Target, a TF-B3 domain-containing protein from Corchorus: MKLFEKVLTQTDIEKRLAVPTASLPQLGFGNGHANHYVDLVVKDSTERVWSFRCSTRLTGNHPKPYLSSGWLEFVQTKGLAINDVLHLYKEEDEASGAQFRIKVQRNISLFGQPIWADL

Starting minibinder, 67 residues: ADDDEIEYELRRLLAILRQLARETDLDDDELEELVRVVERILNGGQPREHIIRLIRAIIAFLMARRA

The site centred on target residues R106 to L119, where two strands joined by a loop at F111 and G112 displayed the nonpolar I108, L110, I115 and A117. Target K78 and G79 lay at one edge. The binder covered this surface with helices 2 and 3 and the loops leading into them. All structures and outcomes were computed, not measured, with the effect of each change inferred from how a structure prediction rated the interface.

Design 1, L54F and I58S, came out far behind the starting template in the prediction. Both helix 3 residues had rested on target I108, and the variant had no reliable placement. Phenylalanine may have crowded the site, or serine may have removed nonpolar cover. The template was kept.

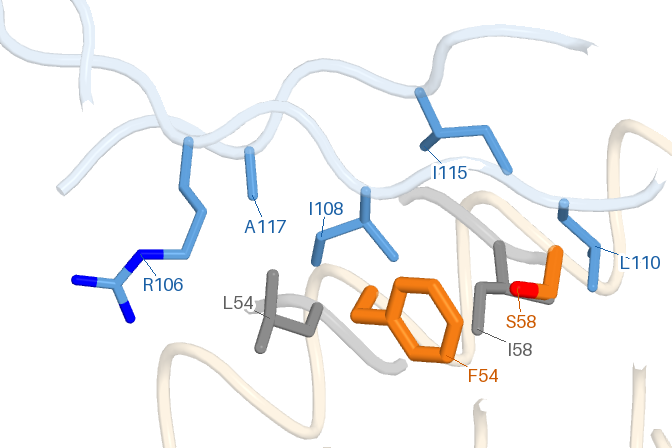
L54F and I58S near target I108, L110 and A117, with old side chains in gray, new ones in orange and target residues in blue. These views use one predicted model apiece and draw its polar contacts as dashes; the discussion ignores those that don't recur across predictions.

Design 2 combined L34R with I58K, and predicted binding was sharply reduced. Binder L34, on helix 2, had touched target L110, and binder I58 had touched target I108. No convincing complex formed, plausibly because charged groups are costly to bury against hydrocarbon. Neither mutation was retained.

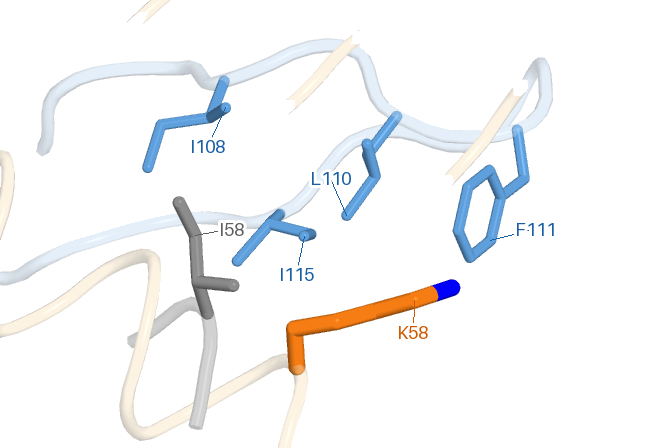
I58K, overlaid on the earlier design's pose, with target I108, L110, F111 and I115.

Design 3, L26Y and L54V, was predicted to bind much more weakly and was dropped. Binder loop residue L26 had met target F111, while L54 covered target I108. The new pose was too uncertain to interpret. Valine, shorter and less suited to a helix, could have been responsible, as could the bulky tyrosine.

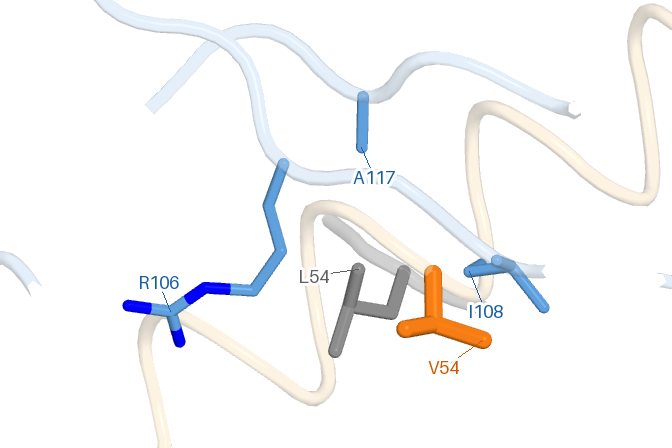
L54V, superimposed on the earlier design's pose, with target R106, I108 and A117.

In design 4, R53L and F61V together were expected to hurt badly. On helix 3, R53 had hydrogen-bonded to the backbone of target D118, and F61 had lain against target L110, F111, Q113 and I115. Leucine cannot make that bond and valine cannot span that patch, which may explain why the binder found no settled position. The template stood.

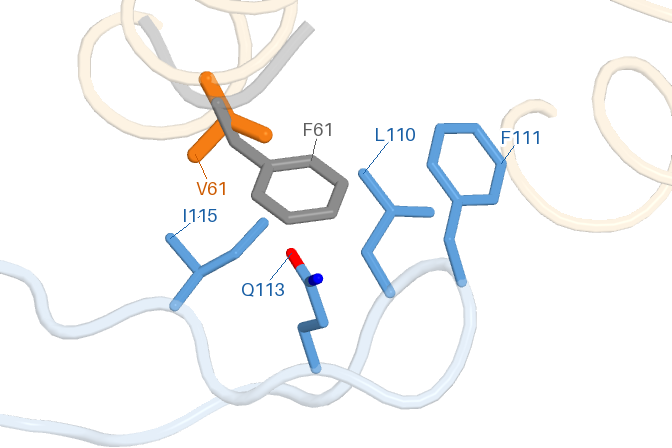
F61V beside target L110, F111, Q113 and I115.

Design 5 carried L34F and F61Y and came out behind in the prediction. Binder position 34 traded target L110 for F111, while Y61 kept target Q113 and I115 but lost L110 and F111. Both larger side chains had thus left L110, a plausible source of the decline. The pair was discarded.

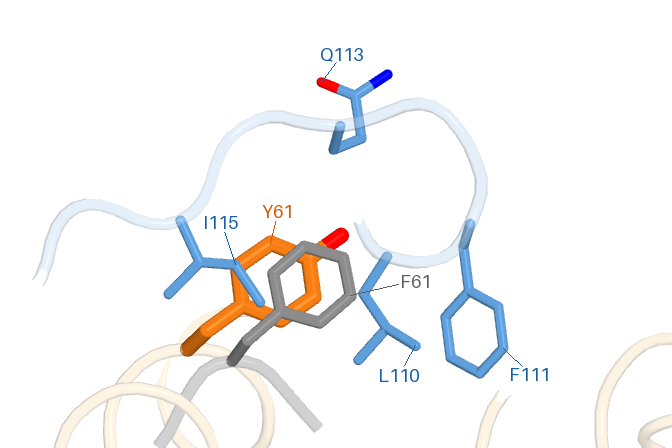
F61Y with target L110, F111, Q113 and I115.

Design 6 carried E30Q and R53Q, and predicted binding was improved. On helix 2, Q30 lay against target F111 as the glutamate had. Binder Q53 gave up the bond to target D118 and the packing against L119, only grazing A117 and D118, and binder V37 eased off target L110. These contacts did not explain the gain, although neutral amides may cost less than charges to bury partly. This design became the template.

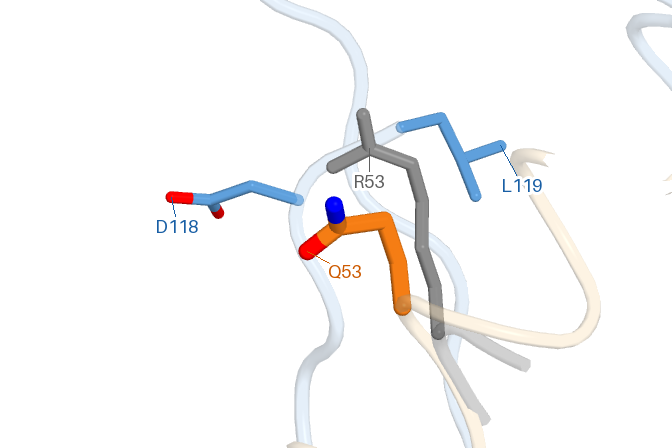
R53Q next to target D118 and L119.

With L26S and V37F, design 7 fell far behind the new template in the prediction and was set aside. Binder L26 had contacted target F111, and V37, on helix 2, had just brushed target I108, S109 and L110. The variant could not be placed reliably. Serine may have uncovered F111, or the space at position 37 may have been too small for a ring.

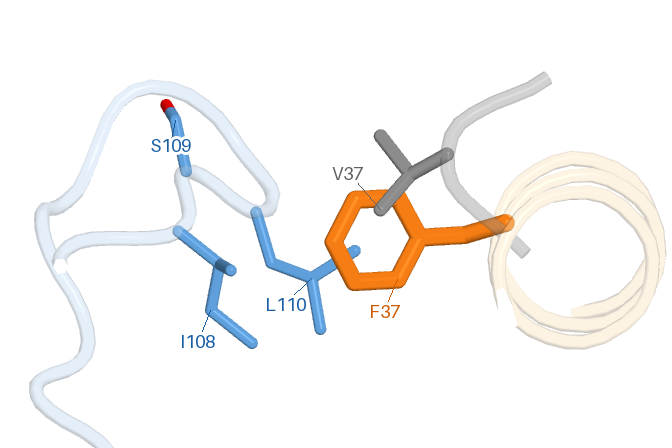
V37F facing target I108, S109 and L110.

Design 8, L54A and I58L, was predicted to bind more weakly. In the template, L54 reached target R106, I108 and A117, and I58 sat against I108. Both replacements made only glancing contacts, leaving I108 loosely covered. This suggested that side-chain length and shape mattered here as well as nonpolar character. Neither was kept.

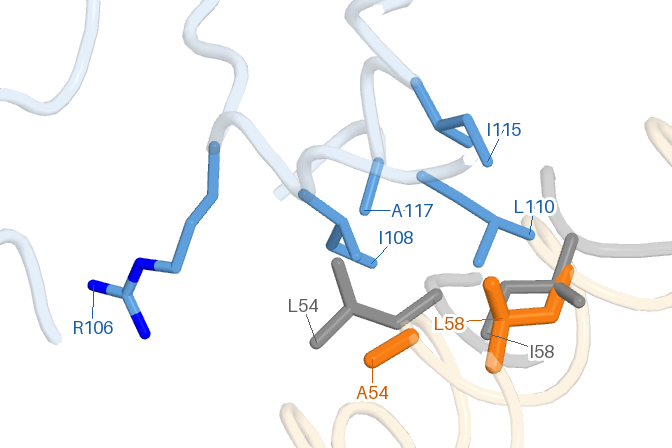
L54A and I58L around target R106, I108, L110, I115 and A117.

Design 9 introduced Q30R and E49S, leaving predicted binding essentially unchanged. Binder R30 still leaned on target F111, and position 49, on helix 3, had no persistent target contact before or after. Glutamate, glutamine and arginine had all reached F111 from position 30, probably through the methylene groups they share. The template retained Q30 and E49.

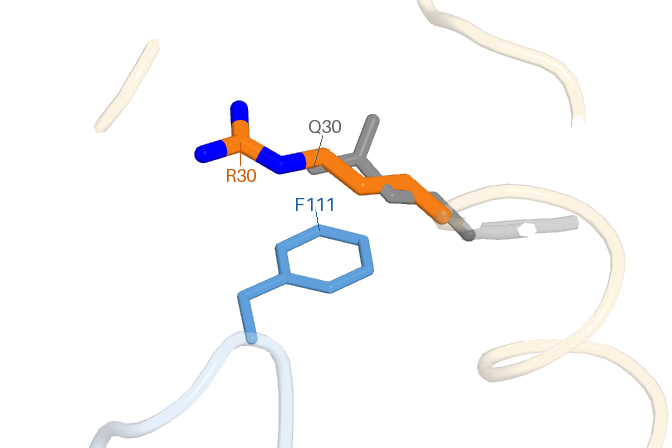
Q30R alongside target F111.

For design 10, E33I and F61W, predicted binding was greatly reduced. On helix 2, E33 had packed against target L110 and F111 and hydrogen-bonded to the F111 backbone. Isoleucine has no side-chain acceptor for that bond, and tryptophan may have overfilled the space used by binder F61. With no dependable pose, either explanation remained possible, and the template stayed.

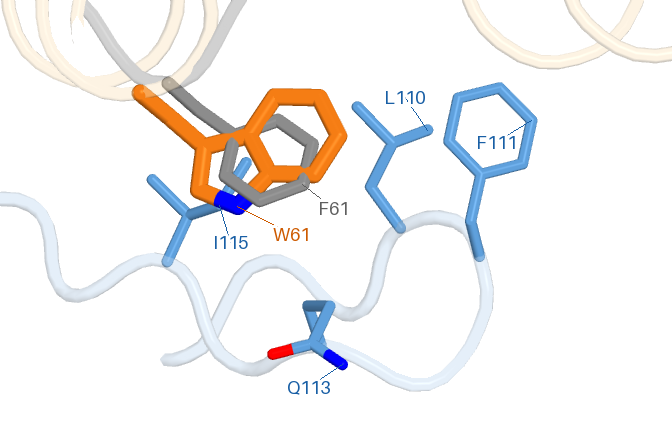
F61W near target L110, F111, Q113 and I115.

Design 11 paired I41L with F61L and came out behind in the prediction. Position 41, on helix 2, lost its faint touch on target I108. Binder L61 held target L110, F111 and I115 but not Q113. Elsewhere, binder V37 and I58 gained target L110 and binder L62 gained F111, while binder L54 lost target R106 and A57 lost A117. Packing seemed to shift toward the target's loop without a net benefit, and the mutations were dropped.

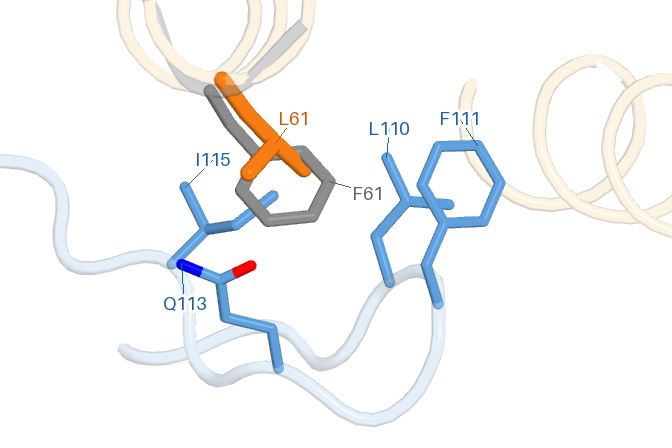
F61L among target L110, F111, Q113 and I115.

Design 12, E33T and I41P, was predicted to bind far more weakly and was not kept. No trustworthy interface remained. Threonine was probably too short to replace binder E33 at the target F111 backbone. Binder I41 had scarcely met the target, but proline lacks the backbone NH used in helical hydrogen bonds and may have distorted helix 2.

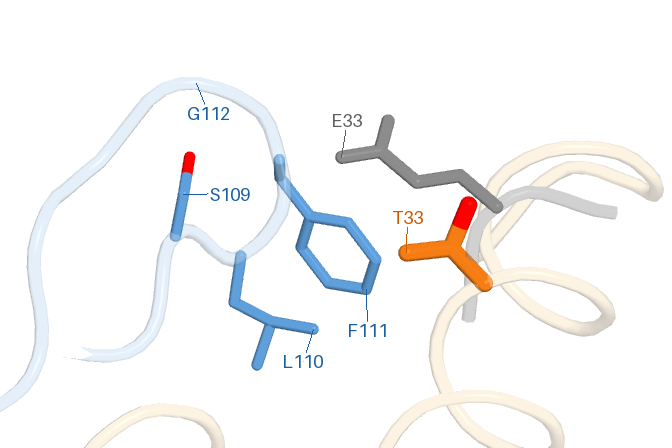
E33T by target S109, L110, F111 and G112.

The L34F and F61M mutations of design 13 were expected to hurt severely. Both original residues had touched target L110, and the variant had no well-defined binding position. Flexible methionine may have been a poor substitute for a flat ring. L34F had now appeared in two unfavorable pairs, but always with a change at 61, so its own effect stayed unresolved. The template was retained.

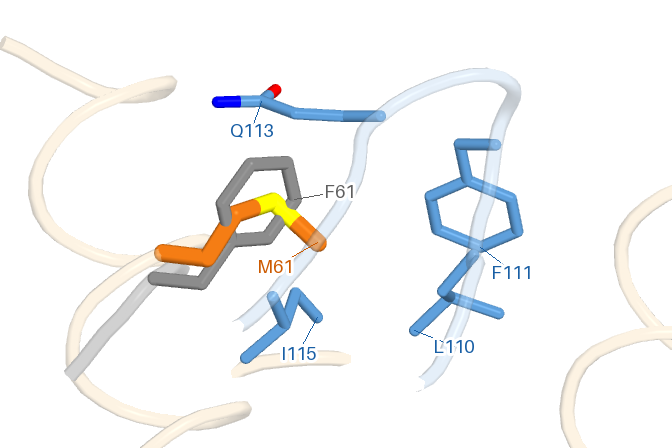
F61M shown with target L110, F111, Q113 and I115.

Design 14, Q30Y and H50D, came out far behind in the prediction and was discarded. Binder H50, early in helix 3, had hydrogen-bonded to the target K78 backbone and touched G79 and L119. The new complex was too uncertain to read. If histidine had been donating to a backbone carbonyl, charged aspartate could not have replaced it. Tyrosine might also have crowded target F111.

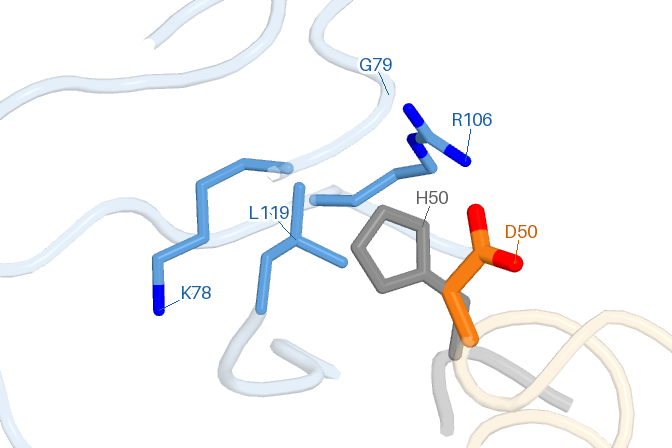
H50D near target K78, G79, R106 and L119.

Design 15 combined Q30M with L62P, and predicted binding dropped steeply. Binder Q30 had rested on target F111, which L62 only skimmed, and no credible pose survived. A proline disrupting helix 3 directly after F61 seemed the likelier cause, though methionine was not tested alone. Neither went forward.

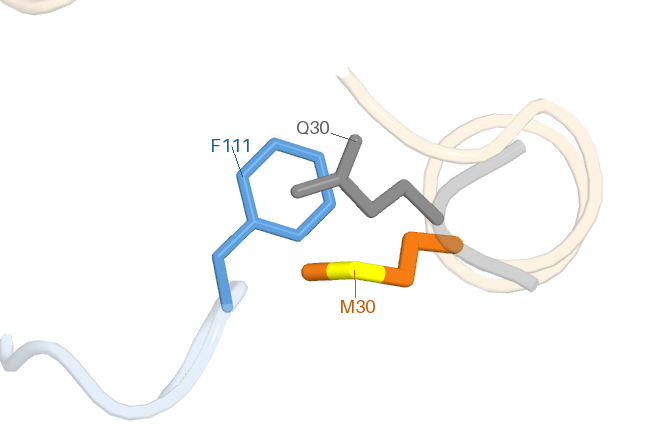
Q30M, laid over the earlier design's pose, with target F111.

Design 16 combined R48L with H50N and was predicted to bind much more tightly. Binder N50 kept the hydrogen bond to the target K78 backbone and the contact with L119, but no longer covered G79. Binder P47 now met G79, Q53 packed against target D118, and V37 returned to target L110. Position 48, on helix 3, had no lasting target contact as either residue. Asparagine, unlike aspartate, can donate a hydrogen bond, and being smaller than histidine it may have let the binder settle closer. An indirect contribution from L48 could not be excluded. Both mutations entered the template.

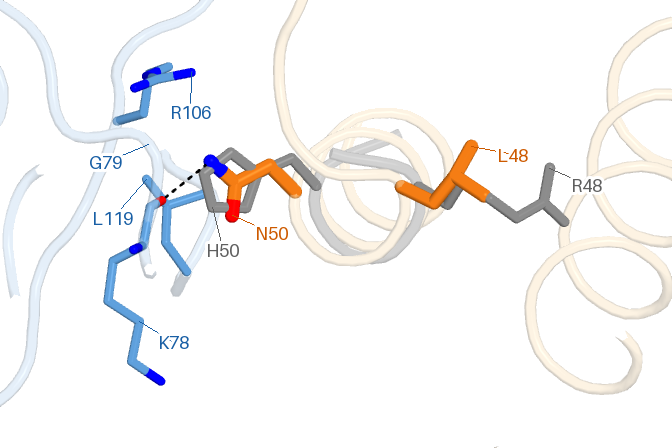
H50N and R48L with target K78, G79, R106 and L119.

Design 17, A15R and L54M, came out about level with that template in the prediction. Position 15, on helix 1, made no regular target contact in either form. Binder M54 preserved the leucine's contacts with target R106 and I108 and added A117. A long, flexible nonpolar chain appeared acceptable here, but the pair offered no clear advantage and was not adopted.

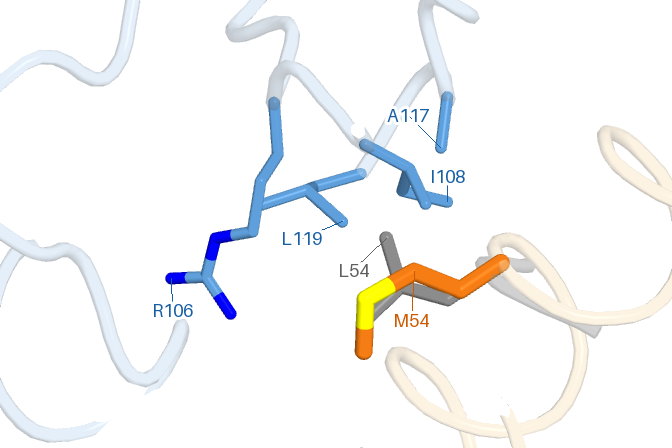
L54M beside target R106, I108, A117 and L119.

The best design overall was design 16, carrying E30Q, R48L, H50N and R53Q. It came out far ahead of the start in the prediction, with a confidently modelled interface.

Final sequence: ADDDEIEYELRRLLAILRQLARETDLDDDQLEELVRVVERILNGGQPLENIIQLIRAIIAFLMARRA

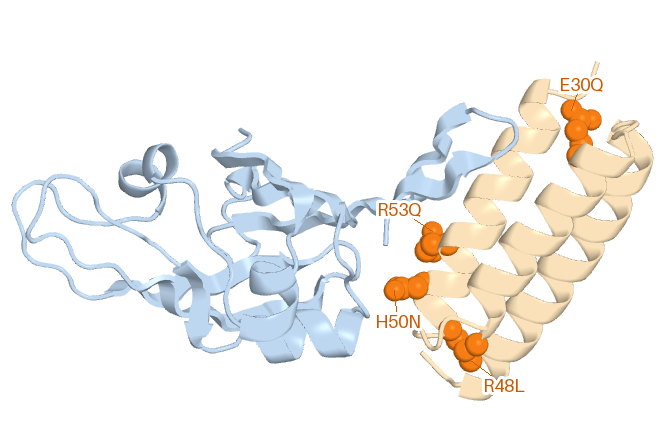
The final complex, with the target in pale blue, the binder in pale orange and side chains that differ from the start as orange spheres.

The predictions favored closely fitted nonpolar cover over the target's strands and loop: binder L54 and I58 on target I108, binder L34 and V37 on target L110, binder A57 on target A117, and binder L26 on target F111, which R65 also touched. Phenylalanine was preferred at binder position 61, where it spanned target L110, F111, Q113 and I115, and every design replacing it fell behind. Position 54 accepted leucine or methionine, whereas designs with alanine, valine or phenylalanine there did worse.

Around this core, the predictions favored polar side chains able to bond to the target backbone, with binder E33 at target F111 and binder N50 at target K78. The best design also had glutamine at positions 30 and 53 and leucine at 48, although arginine appeared tolerable at 30. Because mutations always came in pairs, these single-position preferences remained inferences. The features to avoid, on the same evidence, were charged or small polar residues in the nonpolar core, aromatic rings in place of its aliphatic side chains, loss of E33, aspartate at position 50, and proline in either contacting helix.